Engineering a nanobody against a DUF2000 domain-containing protein

The target was a DUF2000 domain-containing protein from Alphaproteobacteria. Its binding site was a mostly helical surface, where a small nonpolar patch lay among charged side chains. All structures and binding effects described here were predicted by computation, and none was measured in a laboratory.

Target sequence: MPDTTADKPTILIRDDLPTGVKANIGAVLGMSLGHLRPGFIGPDIKDAEGTRFPGITTMPIPVLGVSAERMGQVFEAAGDLPIRVPFTRTALEAKDYTAYQSRVGSESRHEILGLLLCGPRKAVSRLCGHLPLLR

Starting nanobody sequence: QVQLVESGGGLVQAEGSLRLSCLVSGDISDFLIIGWYRQAPGKQREFVARIKFTGSIKYADSVRGRFTISKDNSKKTLYLQMGSLQPEDTAVYYCRLIALEEYWGQGTQVTVSS

Co-folded model of the target and the binder:
């Protein structure tokens, strides 16, 4: 039986992108993770003076760098994970979500720039445990 | 590094059967995807069947129910059992492995006569 208590999130980002694009992709995929796994968000807390710190993730979310070719391979291999969210060149370039929907609906091949994976620790490790942290 | 060698192709009559083999010269235990593709004359290479490291198996719609993919880790061999063969199955069949890198074999010809 899979051990869902060991589910691990990981974000993969193409290492050949400008820093601001990398950061944006990470933020966008983090939003998807928060929606798909709201239980990862911890409770609100207060500091010693009562200032409220709204909850953030309770799970570490490694962000790994990957080549264009390997990203495609990992995406293909990861299709059985409970969470596999790609961020494509189409998503980056579309002027709005409606344009994004239309273009994706007419495409069968995608250039993947970022990838959110979440699932059993062993599966995630097999897919991307050898990849370095994003630089 | 890793080499893939296909065998078992040949000429067979329609409704006949063949078993293709793909011998892997390397460790197959760390694969992510291993499978079969084919290319008919004048057409693009197309997916036939694959096994993922999770054990998940997928077939192209055109071969579902007629072909069976399997592997034997001890023999480092991937198989494709092809049954109810039709002339449309005529193609060069290629073994594909994704592990640390992507590897392809040289292909084996399958010809199905009417």

Residues were numbered sequentially along each chain, without an antibody numbering scheme. The nanobody's CDR1 and CDR2 loops covered target A77, A123, R126 and L127 and reached the acidic E76 and D80. CDR3 lay against target R70, Q73 and E76. Each design was compared with its parent sequence, the best found up to that point.

1. The first design combined F31→L and F53→D. The backbone of binder F31 had hydrogen-bonded to target R126, while F53 had rested on target A123, R126 and L127. If both changes were made, the nanobody was predicted to bind worse. No reliable binding geometry emerged. Placing a carboxylate against nonpolar groups was a plausible cause, although the two changes were not separated.

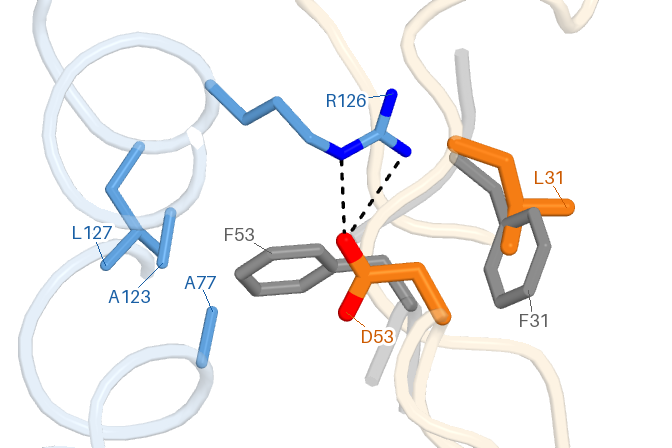
F53→D and F31→L near target A77, A123, R126 and L127, with old side chains gray, new ones orange and target residues blue. Here and below, any dashes link polar atoms that lie close in one sampled model; the description keeps to bonds found in a majority of the models.

2. The next changes were I33→F in CDR1 and S56→H in CDR2. I33 had packed against target E76 and A77, and S56 had only grazed target D80. With this pair, the predicted affinity fell. The nanobody could not be placed with confidence, but either new ring may have crowded the interface.

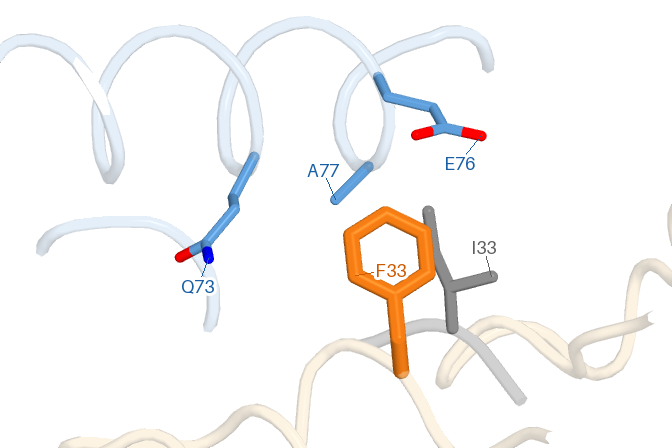
I33→F beside target Q73, E76 and A77.

3. T54→K and R96→K altered two polar contacts, the hydrogen bond from T54 to target D80 and the salt bridge from R96 to target E76. The pair was computed to be unfavorable for binding. The new contacts were uncertain. Both lysines offered a charge complementary to these acids, so side-chain shape and hydrogen-bond geometry may have mattered more than charge alone.

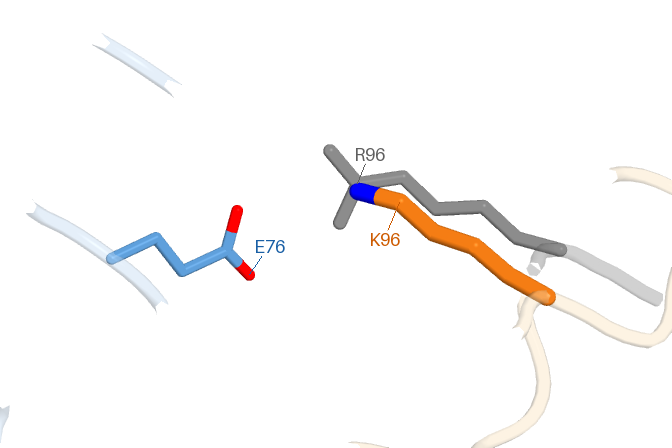
R96→K beside target E76.

4. L32→Q replaced the CDR1 leucine that sat against target A77, R126 and L127. In the model, this form gripped the target less tightly. It had no well-defined position on the site. Glutamine is close to leucine in size, which suggested that its polar amide was poorly suited to the patch.

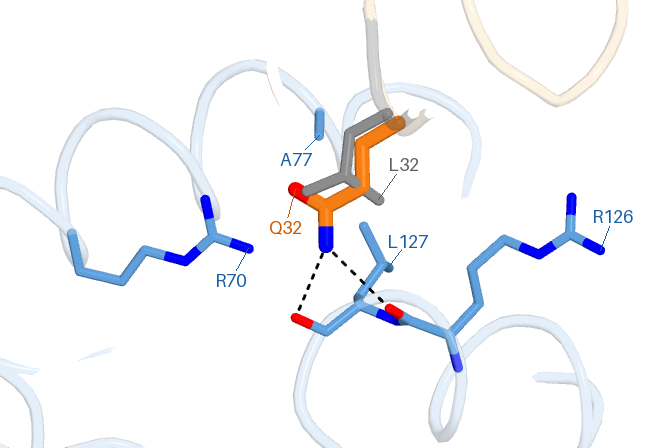
L32→Q among target R70, A77, R126 and L127.

5. F53→L was paired with L100→N in CDR3. F53 had covered target A123, R126 and L127, whereas L100 had scarcely reached target R70. The variant was predicted to be a weaker binder than the parent sequence. Its contacts could not be assigned. Leucine kept position 53 nonpolar but may have covered too little surface, and the asparagine could also have contributed.

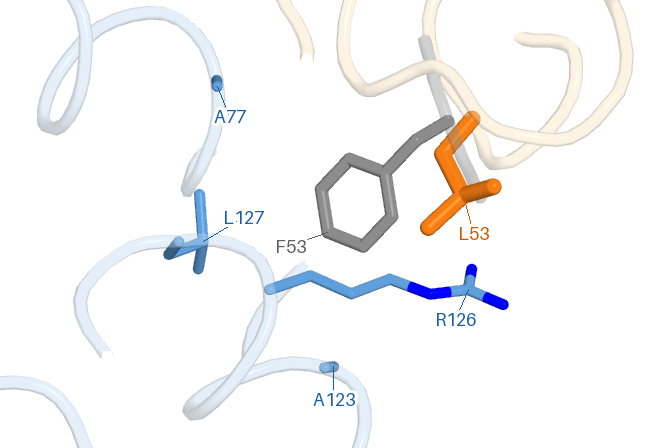
F53→L near target A77, A123, R126 and L127.

6. I33→L and T54→N changed the residue lying on target E76 and A77 and the one hydrogen-bonded to target D80, respectively. If these changes were made, the nanobody was expected to bind worse. The modelled complex was too uncertain to interpret. Both original residues branch at the beta carbon, and that shape may have mattered at either position.

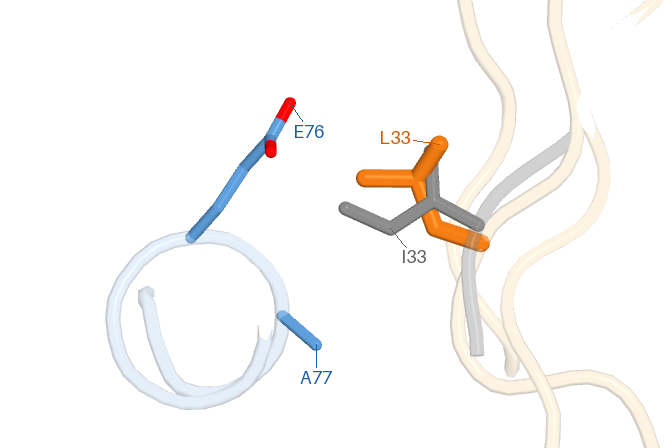
I33→L beside target E76 and A77.

7. This design carried F53→E and A99→I. The F53 ring had met target A123, R126 and L127, and the backbone of A99, in CDR3, had hydrogen-bonded to target R70. With both changes, the computed affinity fell. No dependable arrangement was found. As in design 1, an acid may have been a poor substitute for the ring, though added bulk at position 99 was another possible cause.

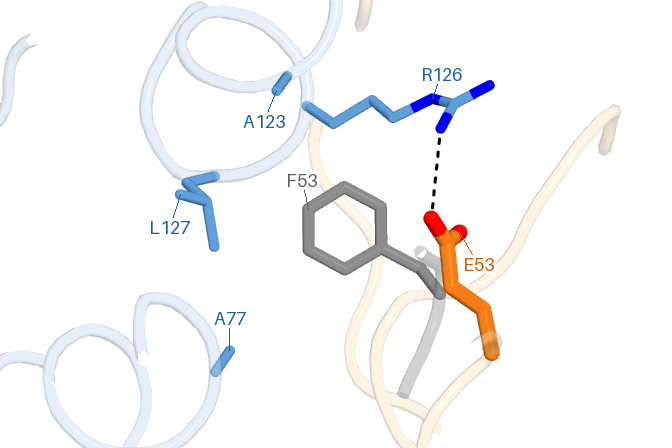
F53→E near target A77, A123, R126 and L127.

8. D30→F replaced a CDR1 aspartate that had only brushed target R126. The change was predicted to be about neutral for binding and was not kept. F30 packed against R126, but this contact may merely have made up for the lost attraction between aspartate and arginine.

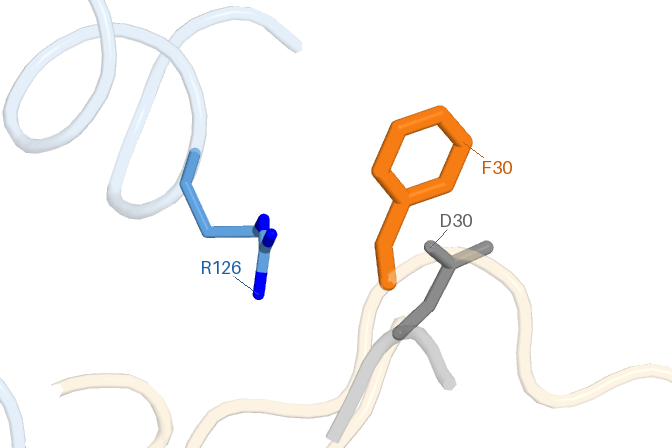
D30→F beside target R126.

9. I33→T, made alone, changed the side chain resting on target E76 and A77. The threonine form was predicted to grip less tightly. Its placement remained unresolved. Threonine keeps the beta branch but is smaller and more polar, so branching alone appeared insufficient without isoleucine's nonpolar bulk.

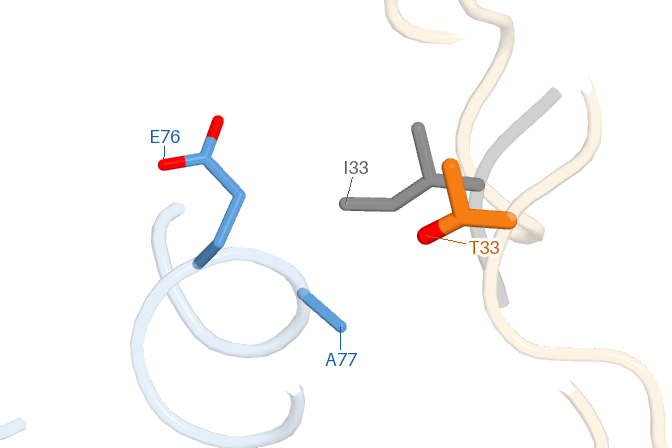
I33→T beside target E76 and A77.

10. F53→W was combined with L100→R. F53 had lain on target A123, R126 and L127, and L100 had made marginal contact with target R70. This variant was a stronger predicted binder and became the parent sequence. W53 retained the packing and added a hydrogen bond to the backbone of target A77, while R100 lay against target H130. Binder K52 now touched A77 and formed a salt bridge with target D80, and binder R50 replaced R96 as the salt-bridge partner of target E76. Tryptophan probably suited the site by offering both a broad ring and an NH donor, but its contribution was not isolated.

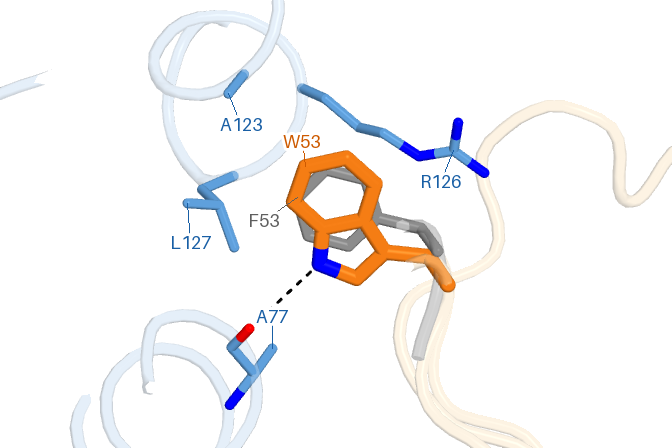
F53→W near target A77, A123, R126 and L127.

11. F31→W and S56→T came next. F31 had bonded to target R126 through its backbone, and S56 had been just within reach of target D80. If both changes were made, the nanobody was predicted to bind better, and both were carried forward. W31 kept the backbone bond, T56 gained a hydrogen bond to D80, and binder R96 regained its salt bridge with target E76. These added polar contacts may have explained the gain, though a contribution from the larger ring could not be excluded.

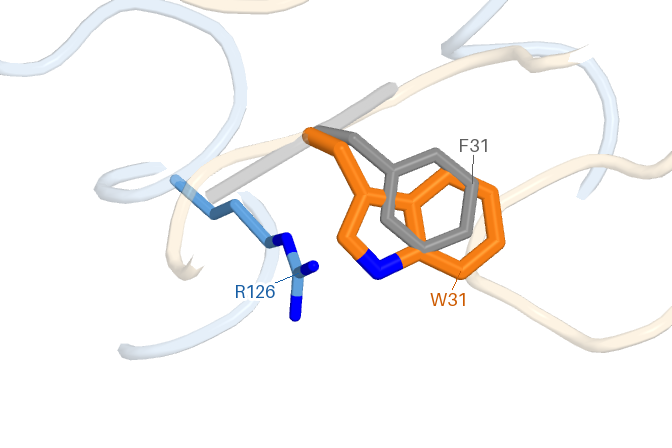
F31→W beside target R126.

12. L32→R was made together with the reversion T56→S. L32 had nestled against target A77, R126 and L127, and T56 had hydrogen-bonded to target D80. With these changes, the predicted affinity fell sharply. No trustworthy complex was obtained. Arginine probably brought an unwelcome positive charge to the nonpolar patch beside R126, and losing the threonine may have added to the cost.

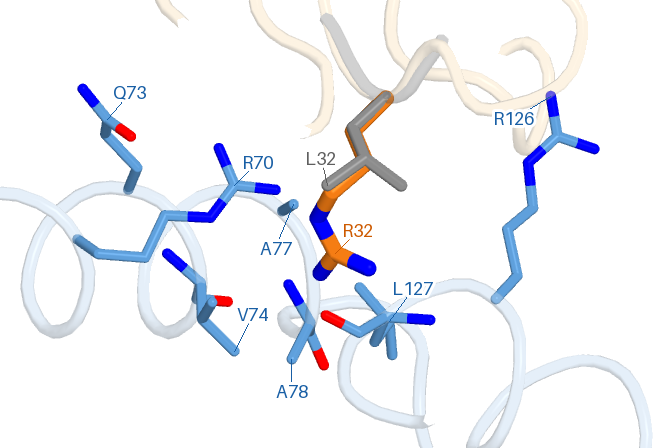
L32→R, laid onto the parent sequence's pose, among target R70, Q73, V74, A77, A78, R126 and L127.

13. L32→F exchanged the leucine touching target A77, R126 and L127 for an aromatic residue. The change was computed to be strongly unfavorable for binding. The ring's contacts could not be established. Because phenylalanine is also nonpolar, the result implied that this position was sensitive to size and shape.

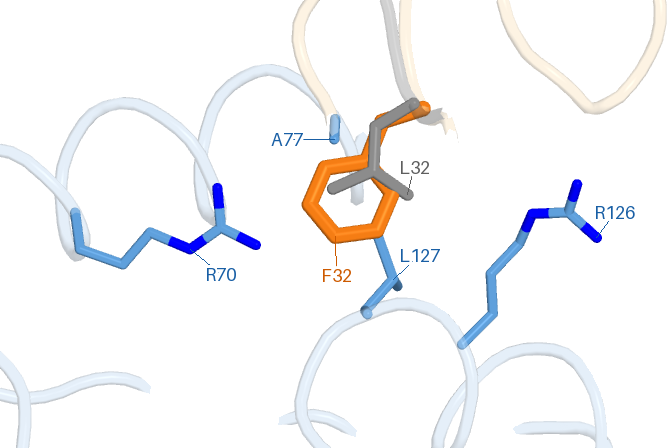
L32→F among target R70, A77, R126 and L127.

14. L32→K was paired with K52→R in CDR2. L32 had contacted target A77, R126 and L127, while K52 had touched A77 and formed a salt bridge with target D80. This form was predicted to grip far less tightly. K32 still met A77 and L127 but lost R126. R52 kept the salt bridge, touched target G79 and hydrogen-bonded to the backbone of target E76, yet came close to the positive target R84. Binder A99 also lost its backbone bond to target R70. Charge in the nonpolar patch, repulsion from R84, or both may have outweighed the new contacts.

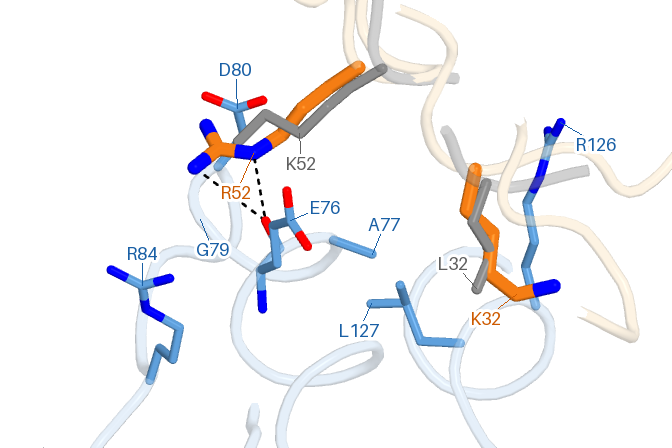
K52→R and L32→K with target E76, A77, G79, D80, R84, R126 and L127.

15. K52→L replaced the lysine that lay against target A77 and paired with target D80. The variant was predicted to be a stronger binder than the parent sequence and took its place. L52 packed against target E76, while the salt bridges from position 52 to D80 and from binder R96 to E76 both disappeared. The contacts alone did not explain the gain. Possibly the lysine's salt bridge had not repaid the cost of stripping water from its charge.

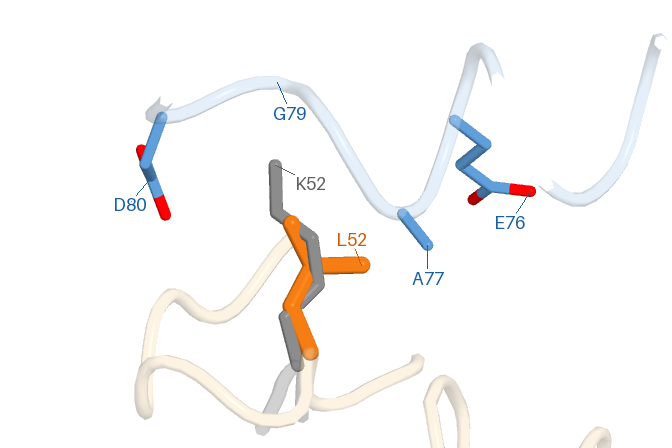
K52→L near target E76, A77, G79 and D80.

16. L52→M changed the leucine now resting on target E76. If this change was made, the nanobody was expected to bind worse, so leucine stayed. M52 contacted target A77 instead. Its flexible, unbranched chain may have fitted less snugly or cost more to hold in place.

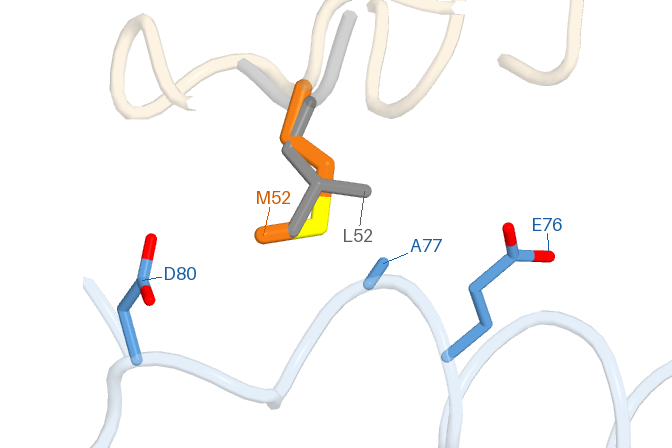
L52→M near target E76, A77 and D80.

The best sequence was design 15, which carried F31→W, K52→L, F53→W, S56→T and L100→R. Its interface was modelled with confidence, and it was predicted to bind far better than the starting nanobody.

Final sequence: QVQLVESGGGLVQAEGSLRLSCLVSGDISDWLIIGWYRQAPGKQREFVARILWTGTIKYADSVRGRFTISKDNSKKTLYLQMGSLQPEDTAVYYCRLIAREEYWGQGTQVTVSS

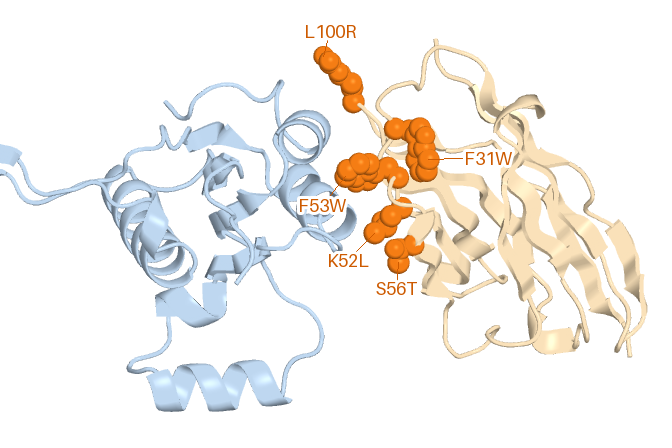
The final complex, with the target pale blue, the binder pale orange and the side chains that differ from the start as orange spheres.

The predictions favored a closely fitted nonpolar center, with binder L32 on target A77, R126 and L127 and binder I33 on target E76 and A77. Position 53 appeared to suit a large aromatic residue, with tryptophan covering target A123, R126 and L127 and bonding to the A77 backbone, although it was never changed alone. At position 52, leucine was preferred to lysine or methionine.

Around this center, the favored binder met target D80 with threonines at 54 and 56 and target E76 with R50. The backbones of W31 and A99 bonded to target R126 and R70, while I98 and R100 rested on target Q73 and H130. The predictions argued against glutamine or phenylalanine at position 32 and threonine at 33. Less directly, paired changes counted against positive charge at 32, leucine or phenylalanine at 33, acidic or smaller residues at 53, and replacement of T54.